Interviewer: What surface does this minibinder cover?

Designer: It lies across strands, loops and helix edges of a DUF4304 domain-containing protein from Sphingobacterium, where aromatic and aliphatic side chains sit among polar ones. All structures and binding effects here are computed, and none has been tested experimentally.

Interviewer: The target sequence is: MNKIKFKQAIDQILLPHKFVRNKNTWILKSPEINKVISVYQSNYANTYYIDYGFIINNLELNDLNMHVFKRLGSSDYNEQIFINSVLSLNSSMSEHERVSQLKVIIEDRALSVLEKINTASDLSEYIQGFPNLNMIPLVVKNYFHLTNRKNVKIWVAKILSIFGFNKA

The starting binder, of 64 residues, is: MIVKIEFNVEEGSMETKEVFVGNTPIEVTVSFRDGKIRIRIYVFPNAKPGKLDLFYLEEYEFEV

Folding the sequences together gives this model.
Amino acid sequence: MNKIKFKQAIDQILLPHKFVRNKNTWILKSPEINKVISVYQSNYANTYYIDYGFIINNLELNDLNMHVFKRLGSSDYNEQIFINSVLSLNSSMSEHERVSQLKVIIEDRALSVLEKINTASDLSEYIQGFPNLNMIPLVVKNYFHLTNRKNVKIWVAKILSIFGFNKA
Amino acid sequence: MIVKIEFNVEEGSMETKEVFVGNTPIEVTVSFRDGKIRIRIYVFPNAKPGKLDLFYLEEYEFEV
């Protein structure tokens, strides 16, 4: 299934839910928050990524694509292997089966979350349930008055040295 | 180990690039706007139990 057909399948899945497509992004607008699904392609990993999340309407994005998101996946190893097989650029799954499984995965893993979160208060409660606040951008933490004291220093230090931004 | 990622940083620019450190995907976004450079580093844990759909975000902001 090529990229055009893959996105057409997602478009058909999201059409009954009133999402409006712009290129690789589907948005459902509402008064306080917008619900977002985005599709990316990684030729390096030979897979599609599906990100789902929210934009807070009265908060600037500060160059974010969306304020809060998760990447479609599962904490269960066997479920994640199955999801990878559906999202793979090299999937051997038939187009019919792949579209059917995409619908199930998007509805069960993304839409089930998006449908429950309609206000800024709902969103605040949702992100407070995250295992840690390192997933949350600073602009969002400030908006909800959240504090995060933990970080991933080992990986970040190696990456910053690559860019030459060693202000130490 | 050395991992090299190059960004063209000009006023109004925003670029996202993906690299792998071992089997761990890392997405880096660098933007420059209104005299501020923003660096966002998303680390997606490799396929390990309990972390497959999560990521870690580090953000840095510098005045220029």
């Amino acid at each position: 299934m090529n990229k055009i057909k893959f996105k057409q399948a997602i478009d058909q899945i999201l059409l009954p839910h009133k999402f409006v497509r712009n290129k690789n992004t589907w948005i459902l607008k509402s008064p306080e928050i917008n619900k977002v699904i985005s599709v990316y392609q990684s030729n390096y990993a030979n897979t599609y990524y599906i990100d789902y999340g929210f934009i807070i309407n009265n908060l600037e994005l500060n160059d974010l694509n969306m304020h809060v998101f998760k990447r479609l996946g599962s904490s269960d190893y066997n479920e994640q292997i199955f999801i990878n097989s559906v999202l793979s650029l090299n999937s051997s799954m038939s187009e019919h089966e792949r579209v059917s499984q995409l619908k199930v995965i998007i509805e069960d893993r993304a839409l089930s979350v998006l449908e429950k979160i309609n206000t800024a208060s709902d969103l605040s409660e949702y992100i407070q349930g995250f295992p840690n606040l390192n997933m949350i951008p600073l602009v969002v933490k400030n908006y909800f008055h959240l504090t995060n004291r933990k970080n991933v220093k080992i990986w970040v230090a190696k990456i910053l040295s690559i860019f030459g931004f060693n202000k130490a | 180990m050395i991992v090299k990622i190059e960004f063209n940083v000009e006023e109004g620019s925003m670029e996202t690039k993906e690299v792998f450190v071992g089997n761990t995907p890392i997405e880096v976004t660098v933007s420059f706007r209104d005299g501020k450079i923003r660096i966002r580093i998303y680390v997606f844990p490799n396929a390990k139990p309990g972390k497959l759909d999560l990521f870690y975000l580090e953000e840095y902001e510098f005045e220029v």

First comes E27W/R40Y. Binder E27, on strand 2, forms a salt bridge with target R71, while R40, on strand 3, hydrogen-bonds to the target's N62 backbone and touches L64. How would you categorise the pair?

Designer: Affinity-enhancing in the prediction, so it becomes the current lead. W27 rests against target Y40, Y49 and R71, and binder Y40 keeps the arginine's contacts. The pose shifts, and binder R38 loses its salt bridge to target D63. Added aromatic packing may outweigh the lost charge pairs, though neither mutation is isolated.

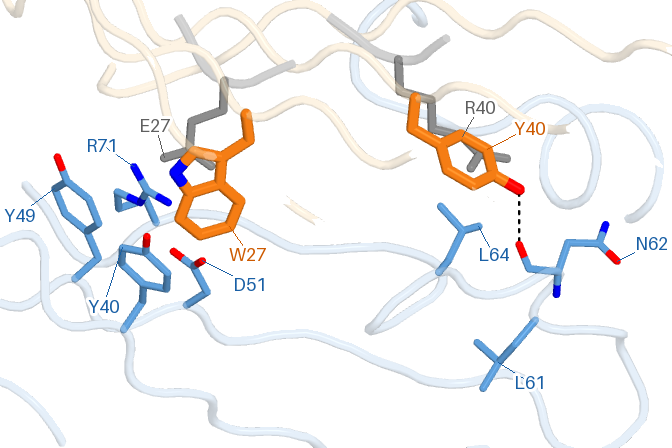
E27W/R40Y near target Y40, Y49, N62, L64 and R71, with old side chains gray, new ones orange and target residues blue. In every panel, a dashed line is a polar contact in that particular model; the text follows the consensus of the predictions, so the two can differ.

Interviewer: Binder M14, on strand 1, touches target D63, and Y56, on strand 4, touches target N134. Does M14K/Y56D retain, exceed or fall short of the current lead's binding?

Designer: It is predicted to exceed it, and both mutations carry forward. K14 hydrogen-bonds to target N65 and the D63 backbone, and D56 to target N134. These polar partners plausibly suit hydrogen bonding better than packing alone.

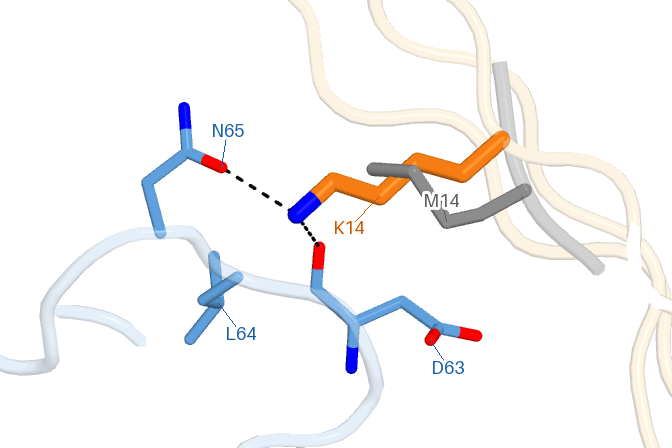
M14K beside target D63, L64 and N65.

Interviewer: Binder F44, on strand 3, contacts target F69 and R71, while loop residue F55 contacts target F69 and M135. Suppose F44Y/F55P is introduced. What happens?

Designer: Modelled binding weakens. Binder Y44 hydrogen-bonds to R71 and P55 still meets M135, but the pose moves and neither reaches F69. Losing that aromatic packing is a likely cost.

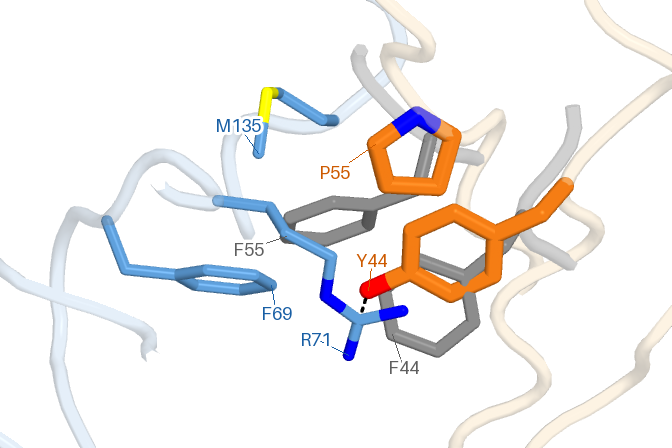
F44Y/F55P with target F69, R71 and M135.

Interviewer: Binder E18, on strand 1, hydrogen-bonds to target S42 and Y49. E59, on strand 4, lies against target P137 and L138, bonding to the latter's backbone. Is binding gained or reduced with E18I/E59S?

Designer: Greatly reduced, by prediction, with no reliable placement of the binder. Isoleucine's side chain cannot hydrogen-bond, and serine may be too short to reach L138.

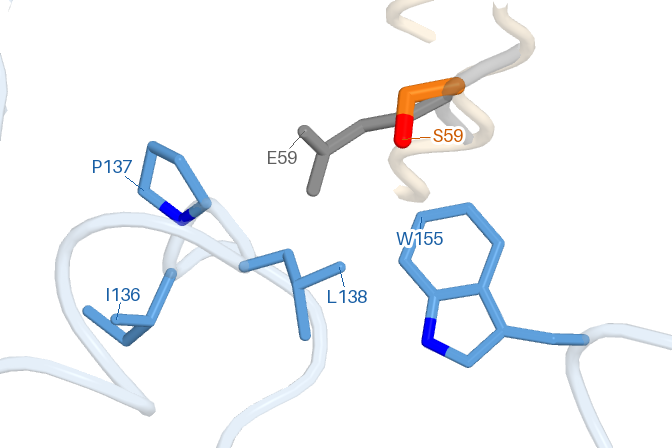
E59S near target P137 and L138.

Interviewer: E18P/D53Q replaces the same E18, along with binder loop residue D53, which touches target K70. Which category fits?

Designer: Strongly affinity-reducing in the model, which finds no convincing complex. Proline removes the carboxylate and may distort the strand, while the share of D53Q is unknown.

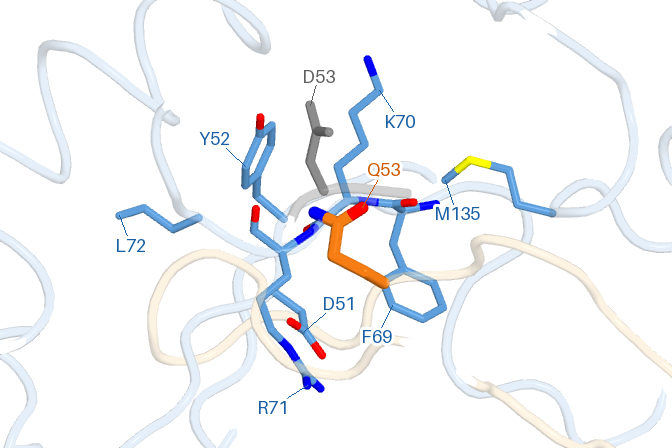
D53Q near target F69, K70 and R71.

Interviewer: Binder E58, on strand 4, leans on target W155. Does E18R/E58V match the current lead, surpass it or fall short?

Designer: Its predicted binding falls far short, and its position is uncertain. A long, positive arginine may fit poorly where glutamate accepts hydrogen bonds from target S42 and Y49, although E58V could contribute.

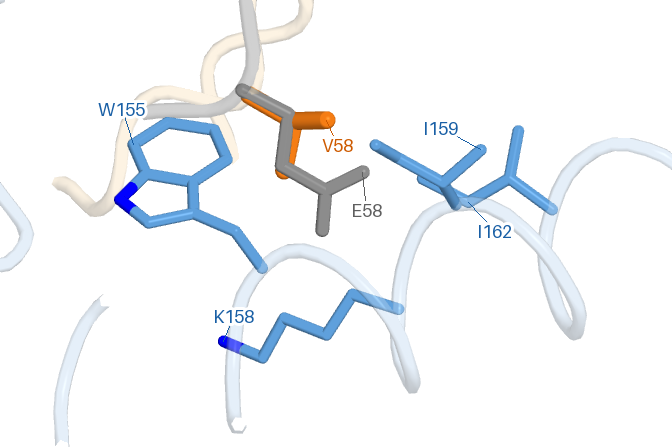
E58V near target W155, K158 and I159.

Interviewer: Binder W27 sits against target Y40, Y49 and R71, and binder Y40 meets target N62 and L64. What would W27Y/Y40R do?

Designer: Binding is expected to drop sharply, and no dependable pose emerges. The smaller ring may cover that patch poorly. Arginine makes the same contacts as tyrosine at position 40 in the starting binder, so contacts alone don't explain so large a loss.

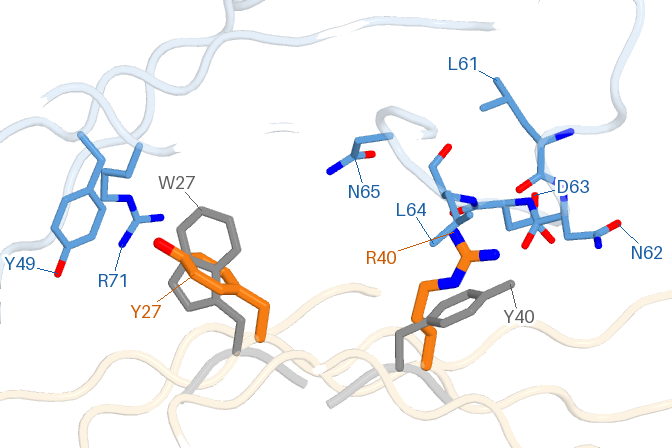
W27Y/Y40R with target Y49, N62, L64 and R71.

Interviewer: W27M/R38E/E59A changes that tryptophan, the glutamate beside target L138, and strand 3's R38, which hydrogen-bonds to target N62. Does binding rise or fall?

Designer: Computed binding falls steeply, with no trustworthy arrangement to inspect. E38 might repel target D63, and the other mutations remove a broad ring and a hydrogen-bond acceptor. Any of these could matter.

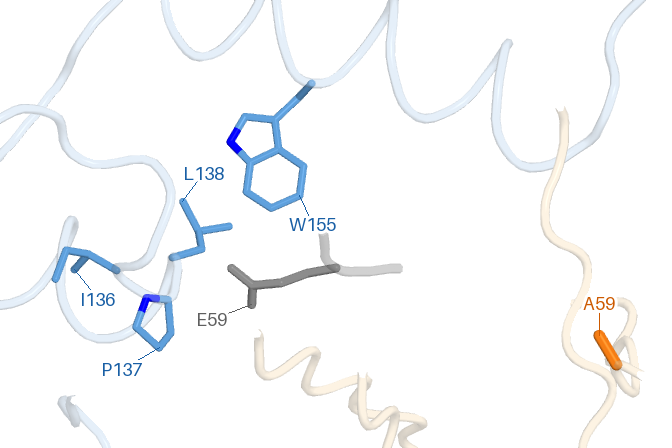
E59A beside target I136, P137 and L138.

Interviewer: How would you classify E18Q/E59A, which changes the glutamates bonded to target S42, Y49 and L138?

Designer: As strongly reducing predicted affinity, again without a settled pose. Glutamine keeps roughly the shape of E18, so the missing charge may matter there, or the truncation at position 59 may dominate.

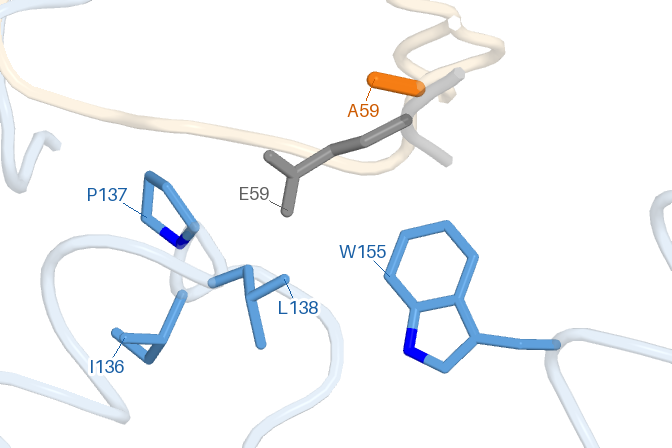
E59A with target P137, L138 and W155.

Interviewer: Binder R38 bonds to target N62, and F44 touches target F69 and R71. Does R38K/F44Y retain, exceed or trail the current lead's binding?

Designer: It trails in the prediction. K38 only grazes target N62 and D63, and binder Y44 again exchanges F69 packing for a hydrogen bond to R71. The shifted pose also loses contacts with target A45, Y49 and P131, which may add to the cost.

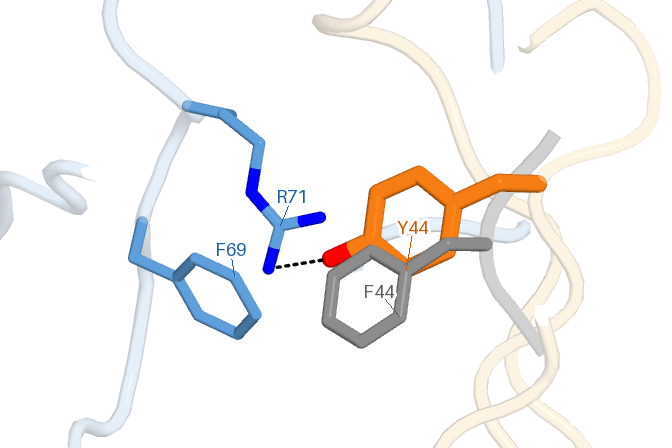
F44Y beside target F69 and R71.

Interviewer: Suppose both binder phenylalanines touching target F69 become tyrosine, in F44Y/F55Y. What follows?

Designer: Binding is predicted to weaken. Y55 keeps its packing and adds hydrogen bonds to the backbone of target F69 and M135. However, the pose moves, binder Y44 leaves F69, and D56 loses its bond to target N134. The added bonds apparently don't compensate.

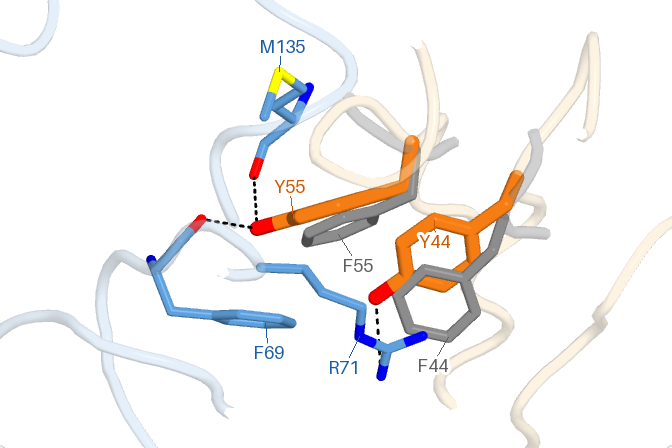
F44Y/F55Y with target F69, R71 and M135.

Interviewer: Binder F55 contacts target F69 and M135, while L57, on strand 4, touches target P137 and pairs backbones with N134. Is binding gained or reduced with F55L/L57V?

Designer: Much reduced, according to the model. L55 loses F69 and scarcely reaches M135. V57 keeps the backbone bond but meets M135 instead of P137 as the binder shifts. The smaller side chains seem unable to span this hydrophobic patch.

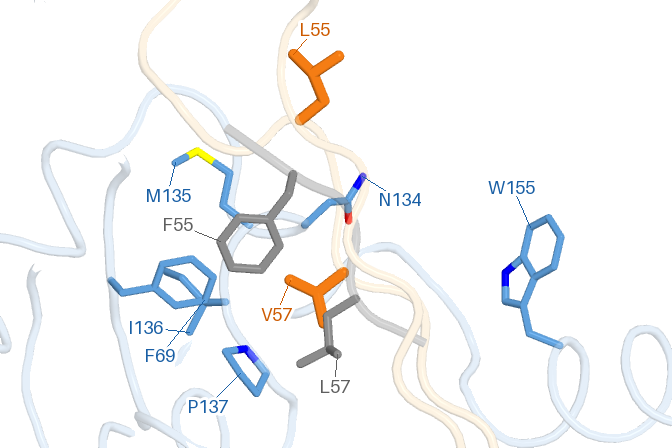
F55L/L57V with target F69, N134, M135 and P137.

Interviewer: Binder S31, on strand 2, hydrogen-bonds to target D63. Categorise S31A/F55K, which also replaces the ring against target F69 and M135.

Designer: Affinity-reducing, as computed. A31 touches D63 without the hydrogen bond, and in an altered pose K55 merely brushes target N132, N134 and M135. A flexible, charged chain is probably a poor substitute for the ring.

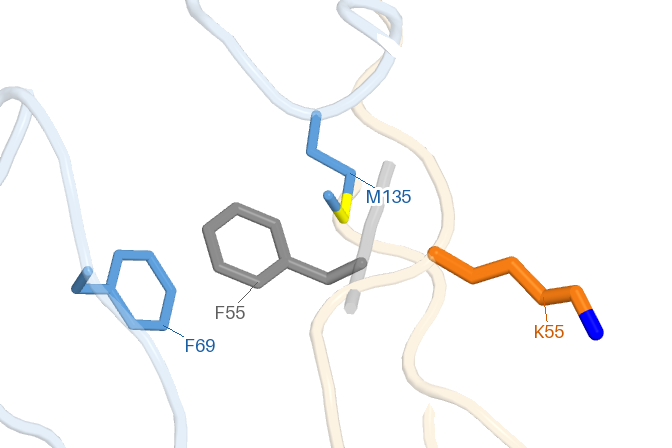
F55K near target F69 and M135.

Interviewer: Binder Y40 meets target N62 and L64, and E59 meets target P137 and L138. How does Y40M/E59S compare with the current lead?

Designer: Its modelled binding falls far short, with no credible placement. Both positions may lose their hydrogen bonds to the target's backbone. Every mutant shortening E59 fares badly, though always alongside other mutations.

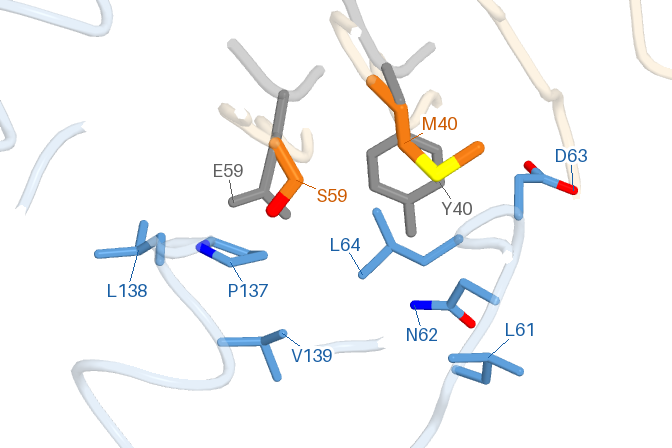
Y40M/E59S with target N62, L64, P137 and L138.

Interviewer: On strand 2, P25 hardly reaches target Y49, W27 covers target Y40, Y49 and R71, and S31 bonds to target D63. What would happen with P25L/W27E/S31A?

Designer: Predicted binding improves, making this mutant the current lead. L25 packs against Y49, E27 restores the R71 salt bridge, and A31 stays against D63. As the pose shifts, binder R38 regains its D63 salt bridge, while E18 loses its bond to Y49. Leucine and glutamate may usefully divide the tryptophan's job, one covering a ring and the other pairing with a charge.

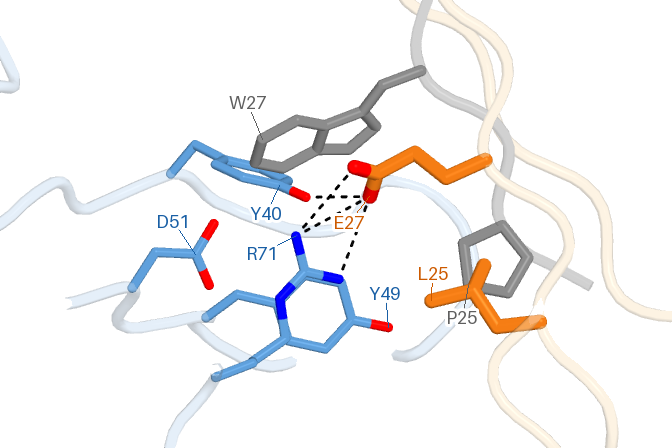
P25L/W27E with target Y40, Y49 and R71.

Interviewer: Binder A31 now touches target D63, and L57 still meets target N134 and P137. Is binding gained or lost with A31D/L57H?

Designer: A large loss is predicted, and the pose is unresolved. Aspartate may repel D63, and the more polar histidine may fit P137 less well than leucine does.

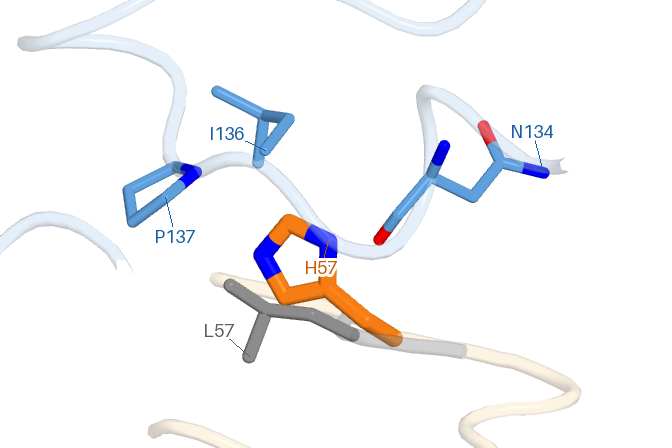
L57H near target N134, I136 and P137.

Interviewer: Which design ranks highest overall?

Designer: The one carrying M14K/P25L/S31A/R40Y/Y56D, with position 27 back at glutamate. Its predicted binding is far better than the starting binder's, and its interface is modelled with confidence.

Its sequence is: MIVKIEFNVEEGSKETKEVFVGNTLIEVTVAFRDGKIRIYIYVFPNAKPGKLDLFDLEEYEFEV

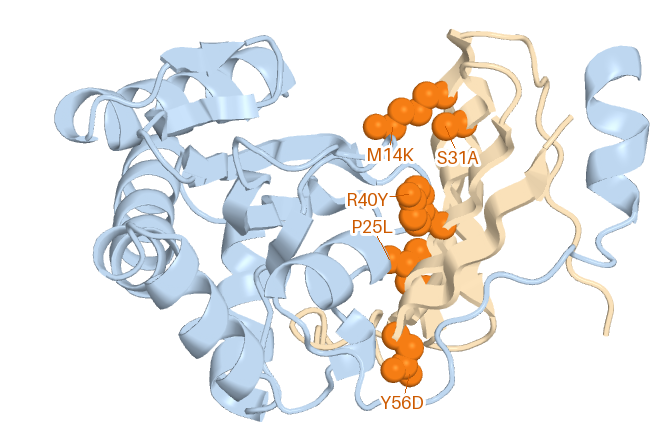
The final complex, with the target pale blue, the binder pale orange and side chains differing from the start as orange spheres.

Interviewer: So what does this target want from a binder?

Designer: The mutations come in groups, so individual preferences are inferences. The predictions favor phenylalanines at binder positions 44 and 55, around target F69, R71 and M135, and leucines at 25 and 57, against target Y49 and P137. They favor glutamates at 18, 27 and 59, facing target S42, R71 and the L138 backbone respectively. Along the target loop from N62 to N65, they favor the binder's positive K14 and R38, with tyrosine at 40 and a small, neutral residue at 31.

They disfavor combinations that place acids near target D63, replace binder E18, shorten E59, add a hydroxyl to F44 or remove the F55 ring. An extra hydrogen bond seems a poor trade when it disturbs the packing around target F69.